Researcher: The target is a DNA-entry nuclease from an unclassified Paenibacillus, possibly just one domain of it.

Target sequence: MPAVEEAPIEYDKWGRMKYHPDYHFNHKKPYSLKECAYIVQNYRRGDVKNLAFLVGRTEHCLRSKVDYFRKTGKFDQLMKMDIGDWEPIEYEIS

Starting minibinder: SKDLSPEVLEKVKQKAARLKRLVKRAQRHQPASEEVSLPQVPLGHLIRYLKKRRRKAGRKQRRILSRLLRSAQKQDRRINRVARRVARAEAQ

The two are predicted to dock like this:
Amino acid sequence: MPAVEEAPIEYDKWGRMKYHPDYHFNHKKPYSLKECAYIVQNYRRGDVKNLAFLVGRTEHCLRSKVDYFRKTGKFDQLMKMDIGDWEPIEYEIS
Amino acid sequence: SKDLSPEVLEKVKQKAARLKRLVKRAQRHQPASEEVSLPQVPLGHLIRYLKKRRRKAGRKQRRILSRLLRSAQKQDRRINRVARRVARAEAQ
């Protein structure tokens, strides 16, 4: 019986999913301002893994990005930003 | 009414199809509880999004969104059944 091989899901030593093309469809693509605001407004302890899936980026990248926003004083601005009905599903970087 | 553009609608269909594939993969790998949890939150988000857009859509697009919504809800029930099985096994 021929086997259909699926790409394996791999994790780093912290238990965070490494880049996988089926999950991280925006990996290494630039962030828009609305995406940054969405990430900040939905960033929760314990939910970062699921948020990563929603926006198509690794958990590592999201945690690093939020840390950057906090260090540079952008977090509060992004938290308050009105992004209307913007959702990750409607967003695709070619 | 405020219809989604053809481009956005296609992206929504692609996201729904990808989530369906992930649910099927999780069904094959039930002992890996982390894989089971991956589609639950995005499915919830997709369902809420489809309901919101369905309310704003015209008659034709509402039918399309309703079909996608029913499919997403079916996948949500499937993954929740898997999650309950995994939870029972871990409690034993």

Modeller: All structures and binding effects here are computed, not measured.

Researcher: If Arg25→Pro + Ser37→Glu + Lys56→Gln go into the binder, is the complex more or less stable?

Modeller: Much less stable, by prediction, and the mutant cannot be placed reliably. In the parent, our best design so far, Arg25 pairs with target Glu6, hydrogen-bonds to Ala7's backbone and rests against Ile9. Lys56 pairs with target Asp85, while Ser37 has no lasting partner. Losing two salt bridges and putting proline into the first helix could both hurt.

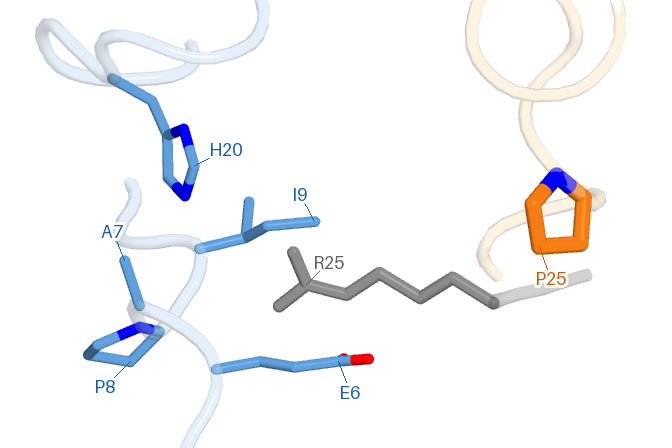
Arg25→Pro overlaid on the parent's pose near target Glu6, Ala7 and Ile9, with the old side chain gray, the new one orange and target residues blue. These views use one predicted model apiece and draw its polar contacts as dashes; the text follows the consensus of the predictions, so the two can differ.

Researcher: How does the Arg28→Gly + Leu38→Met + Lys52→Tyr mutant bind compared with the parent?

Modeller: It is predicted to bind far more weakly, in no dependable position. The edits remove positive partners for target Glu6 and Glu87 and alter the side chain touching Met17 and Tyr23. I suspect the lost charges, but their share is not isolated.

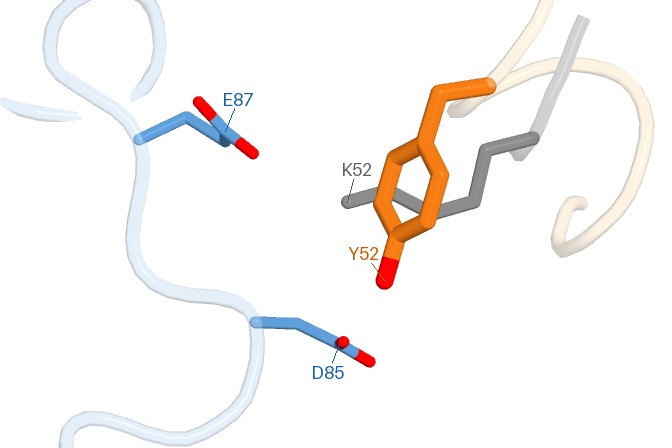
Lys52→Tyr overlaid on the parent's pose, with target Asp85 and Glu87.

Researcher: Does Arg53→Glu reduce the binder's affinity?

Modeller: Yes, predicted affinity falls sharply, and the binding position becomes uncertain. Arg53 forms a salt bridge with target Glu90, so the reversal probably turns attraction into repulsion.

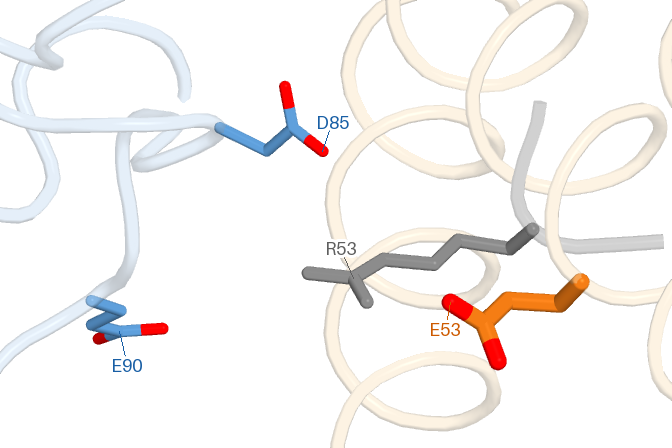
Arg53→Glu with target Asp85 and Glu90.

Researcher: Lys11→Tyr + Glu34→Lys + His45→Phe would impair recognition. True?

Modeller: True, severely in the prediction, which finds no convincing complex. Lys11 lies against target Glu92 and Glu34 against Tyr11. His45 touches target Leu54 and Pro88 and hydrogen-bonds to Glu87, a bond phenylalanine cannot make. Any of these edits could be responsible.

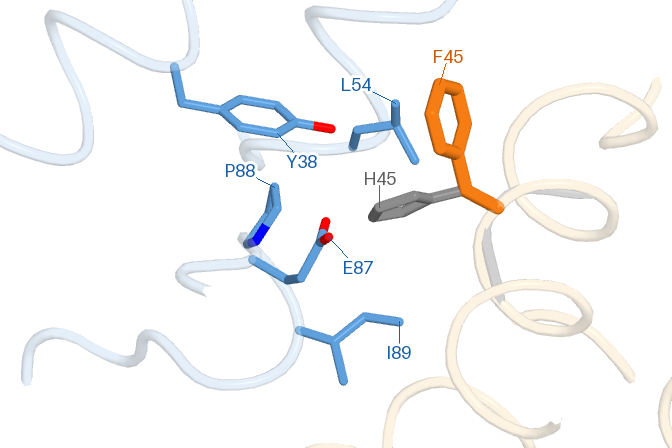
His45→Phe overlaid on the parent's pose, with target Leu54, Glu87 and Pro88.

Researcher: Does Lys11→Leu + Arg18→Ala + Leu22→His weaken the interaction?

Modeller: Yes, the modelled interaction weakens and its geometry is unresolved. Alanine cannot reproduce Arg18's hydrogen bond to target Asp22's backbone, or its reach to Phe25. The other edits put a polar ring beside target Tyr23 and remove a positive charge near Glu92, so the cause may be shared.

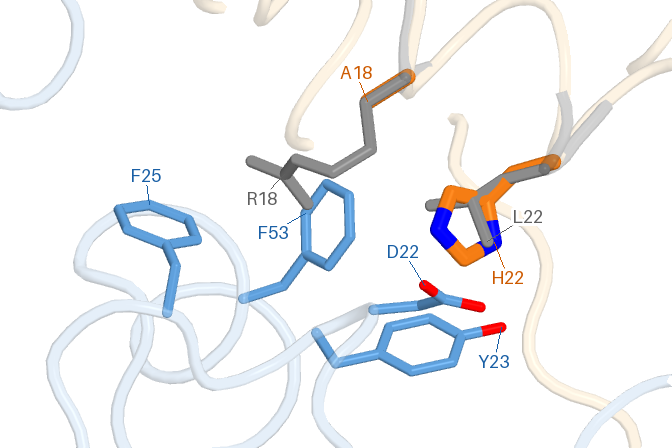
Leu22→His and Arg18→Ala overlaid on the parent's pose, with target Asp22, Tyr23 and Phe25.

Researcher: My colleague thinks Leu4→Glu binds more poorly than the parent. Is that so?

Modeller: The prediction agrees, by a wide margin, and gives no trustworthy placement. Leu4, in a loop, only grazes target Glu90. So slight a contact explains little, though another acid there may be repelled.

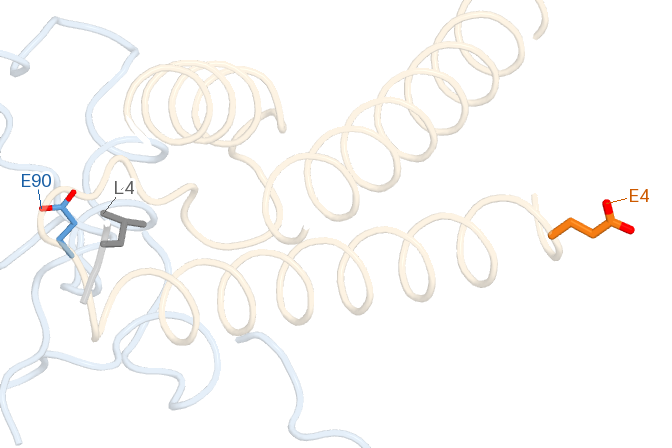
Leu4→Glu overlaid on the parent's pose, with target Glu90.

Researcher: With Lys15→Tyr, is the complex more or less stable?

Modeller: More stable, as predicted, so this becomes the parent. Lys15, on the first helix, touches target Ile89. Tyrosine keeps that contact, adds Phe25 and hydrogen-bonds to the target's Leu54 backbone. A broad ring plausibly covers this hydrophobic patch better than a slender, charged chain.

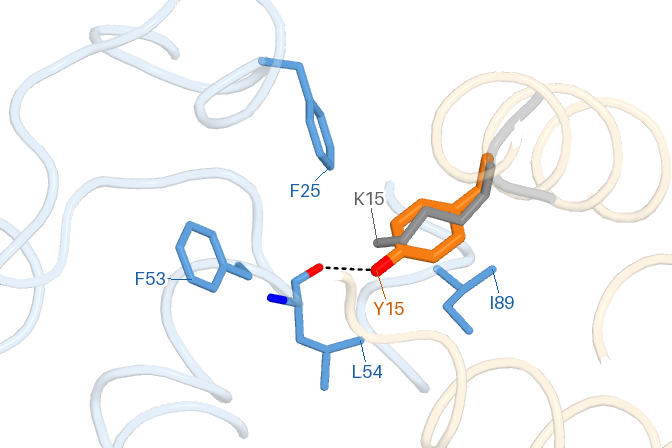
Lys15→Tyr with target Phe25, Leu54 and Ile89.

Researcher: How does Pro39→Met compare with this parent?

Modeller: It is expected to bind more weakly. Pro39, in the second helix, nestles against target Met17, Tyr23 and Phe53, whereas methionine only brushes Tyr23. The compact ring apparently fits better, and new contacts from binder Lys11 and Arg18 do not compensate.

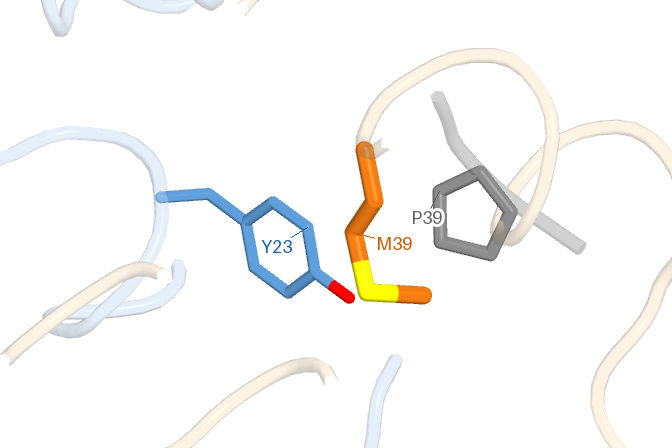
Pro39→Met with target Tyr23, the parent overlaid on the mutant's pose.

Researcher: Does Arg18→Glu + Pro39→Met + Arg53→Asn reduce affinity?

Modeller: Yes, computed affinity drops steeply, with no settled binding mode. Beyond the methionine, already unfavorable alone, the mutant gives up Arg53's bridge to target Glu90. It also replaces Arg18, which lies against target Phe25, with an acid that nearby Asp22 may repel.

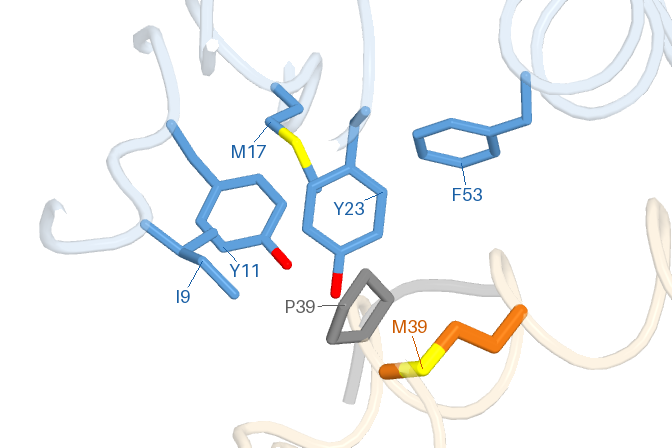
Pro39→Met overlaid on the parent's pose, with target Met17, Tyr23 and Phe53.

Researcher: Arg18→Val would impair recognition. True?

Modeller: True, predicted recognition suffers. Arginine lies against target Phe25, but valine scarcely reaches it or Asp22, and binder Leu22 loses its contact with Asp22 too. The position seems to need length, and perhaps positive charge.

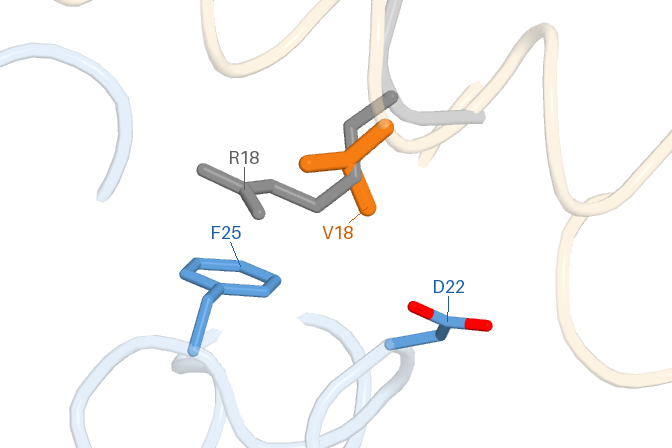
Arg18→Val with target Asp22 and Phe25.

Researcher: Does His45→Ser weaken the interaction?

Modeller: No, the modelled interaction tightens greatly, and serine is carried forward. In the parent, histidine leans on target Leu54; serine instead hydrogen-bonds to Glu87. Binder Val8 and Lys11 gain target Ile93, and Tyr15 gains Glu92. Tyr15's bond to Leu54 disappears, as do the Tyr49 and Arg53 bonds to target Glu90. A smaller side chain may let the helices settle better overall.

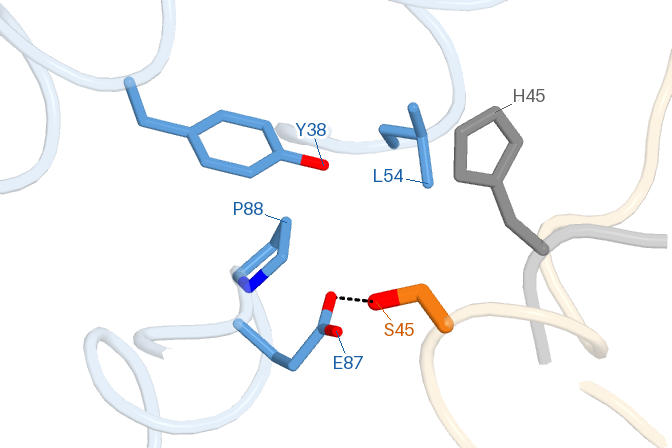
His45→Ser with target Leu54, Glu87 and Pro88.

Researcher: Is my colleague correct that Pro42→Arg binds more poorly?

Modeller: Yes, according to the prediction. Proline sits against target Phe53 and Leu54. Arginine hydrogen-bonds to their backbones, touches Phe25 and pairs with Glu92, but the binder shifts. Val12 loses target Ile89, Leu22 loses Asp22 and Arg25 loses Ala7. Accommodating the long chain seems to cost more than its bonds return.

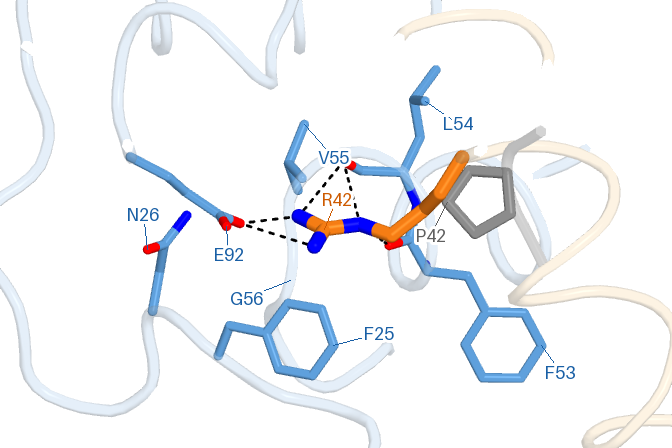
Pro42→Arg with target Phe25, Phe53, Leu54 and Glu92.

Researcher: Would Pro42→Ser make the complex more or less stable?

Modeller: Much less stable in the model. Serine only skims target Phe53 and Leu54, and contacts with target Ile89, Asp22 and Ile9 are lost elsewhere, despite gains at Tyr11 and Ser94. It probably gives up proline's snug fit without supplying a bond in exchange.

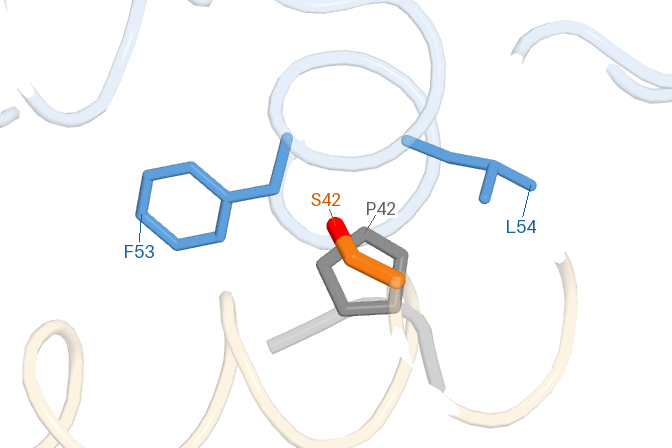
Pro42→Ser with target Phe53 and Leu54.

Researcher: How does Arg18→His + Arg28→Lys + Ser45→Asp bind relative to the parent?

Modeller: Far more weakly, by prediction, with no credible placement. Aspartate puts a negative charge where serine bonds to target Glu87, which looks unfavorable. But the residues facing target Phe25 and Glu6 also shorten, so the blame cannot be assigned.

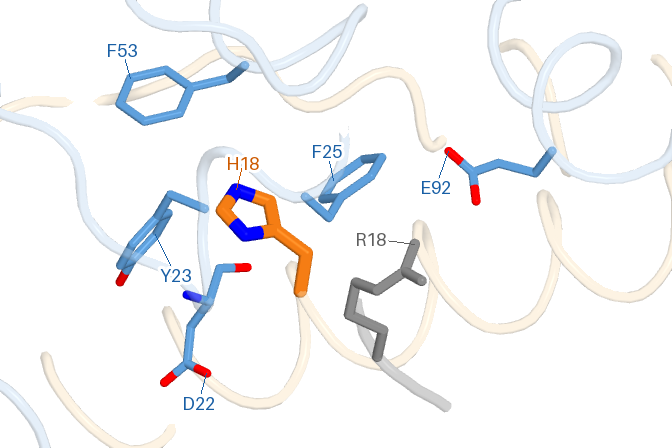
Arg18→His overlaid on the parent's pose, with target Asp22, Phe25 and Glu92.

Researcher: Does Glu34→Gln + Leu38→Gly + Ser45→Ala reduce affinity?

Modeller: No, predicted affinity rises, and all three edits are kept. Neither Glu34 nor Leu38 has a persistent contact in the parent. Gln34 now touches target Tyr11, Lys49 and Phe53 and hydrogen-bonds to Gly15's backbone, while Gly38 sits lightly by Tyr23 and Phe53. Ala45 surrenders the bond to target Glu87, suggesting that smallness matters more there than the hydroxyl. Binder Arg18 also regains its bond to Asp22's backbone. The credit belongs to the combination.

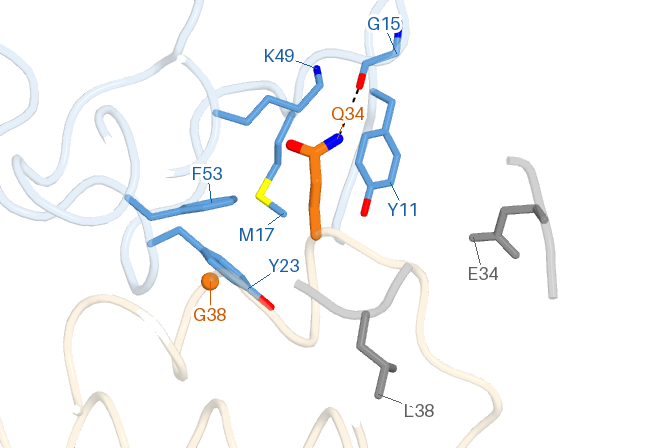
Glu34→Gln and Leu38→Gly with target Tyr11, Gly15, Tyr23, Lys49 and Phe53, the parent overlaid on the mutant's pose.

Researcher: Ser37→Asn would impair recognition. True?

Modeller: True, and the predicted loss is large. Serine lightly touches target Asn50 and Phe53, while asparagine finds no regular partner. Binder Arg18 and Arg21 both let go of target Asp22, though some contacts form elsewhere. The larger residue may disturb the binder's seating; local contacts alone hardly explain it.

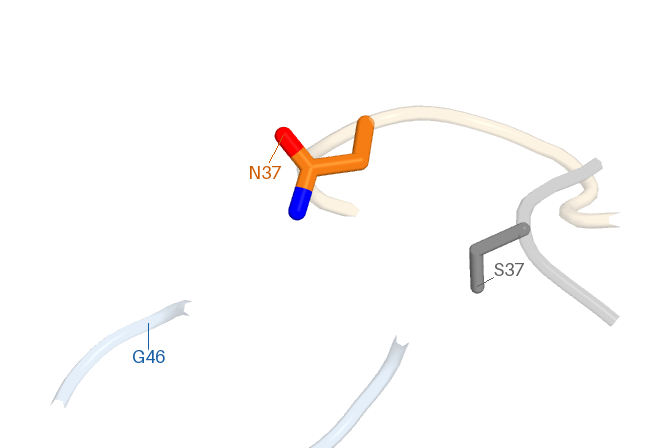
Ser37→Asn with target Gly46, the parent overlaid on the mutant's pose.

Researcher: Does Val8→Gln + Val12→Leu + Pro42→Asn weaken the interaction?

Modeller: No, it is predicted to tighten, making this the parent. Gln8 meets target Ile93 more fully than valine does, and Leu12 maintains contact with the same residue. Pro42 by now only grazes target Phe53 and Leu54, whereas asparagine hydrogen-bonds to Phe53's backbone. Binder Glu35 and Ser37 gain bonds to target Tyr11 and Asn50. Asparagine may offer more reach than serine without arginine's bulk, but its contribution is not isolated.

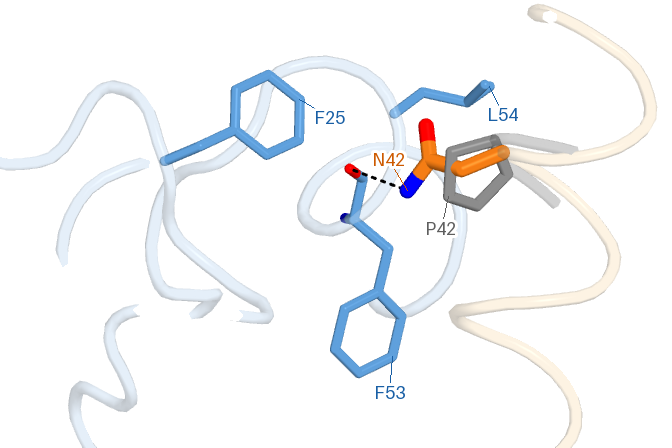
Pro42→Asn with target Phe25, Phe53 and Leu54.

Researcher: My colleague expects Gln8→Met to bind more poorly. Do you agree?

Modeller: No, predicted binding is comparable, and the parent stays. Both side chains lie against target Ile93, although binder Tyr49 loses that contact in the mutant. Glutamine's amide seems dispensable.

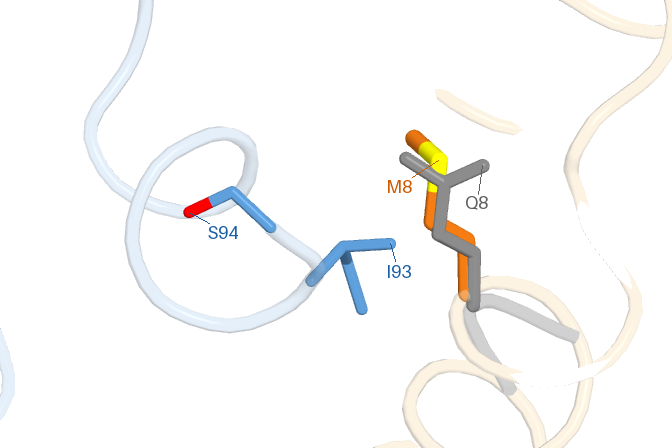
Gln8→Met with target Ile93 and Ser94.

Researcher: With Glu35→Phe + Pro39→Asn + Val41→Ser, is the complex more or less stable?

Modeller: Far less stable, as computed. Phe35 touches target Ile9 and Tyr23, but Glu35's hydrogen bonds to Tyr11 and Tyr23 are gone. Asn39 bonds to Tyr23, which proline only brushes, while Ser41 keeps target Leu54 and loses Asn50. Binder Gln34 also detaches from target Tyr11, Gly15 and Phe53. Together, the edits appear to unravel this end of the second helix's interface.

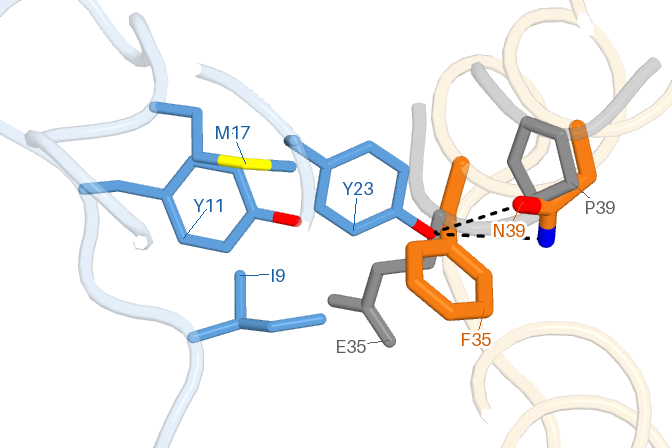
Glu35→Phe and Pro39→Asn with target Ile9, Tyr11, Met17 and Tyr23.

Researcher: Which design is best overall?

Modeller: The one carrying Val8→Gln + Val12→Leu + Lys15→Tyr + Glu34→Gln + Leu38→Gly + Pro42→Asn + His45→Ala. It is predicted to bind far better than the starting design, with a confidently modelled interface.

Final sequence: SKDLSPEQLEKLKQYAARLKRLVKRAQRHQPASQEVSGPQVNLGALIRYLKKRRRKAGRKQRRILSRLLRSAQKQDRRINRVARRVARAEAQ

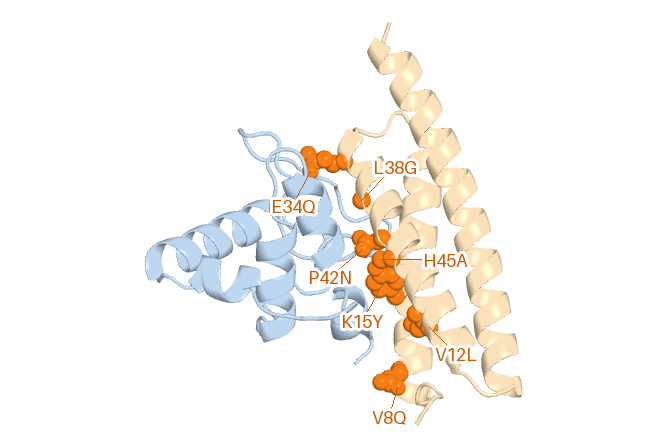
The final complex, with the target pale blue, the binder pale orange and side chains that differ from the start as orange spheres.

Researcher: What does this target want from a binder?

Modeller: The predictions favor long, positive side chains facing its acids: binder Arg18 and Arg21 at target Asp22, Arg28 at Glu6, Arg48 at Glu87, and Lys52 at Asp85 and Glu90. They favor an aromatic ring at binder position 15 against target Phe25 and Ile89, and side chains long enough at 8, 11 and 12 to cover Ile93. Along the second helix, the preferred design has a small, uncharged residue at 45 and polar partners at 34, 35, 37 and 42, bonding to target Gly15, Tyr11, Asn50 and Phe53. Several of these preferences rest only on contacts or combined edits.

The predictions argue against acids near target Glu90, shortening binder Arg18, enlarging Ser37, and replacing Pro39 with methionine or Pro42 with serine or arginine. A new bond appears worthwhile only if the rest of the interface stays well seated.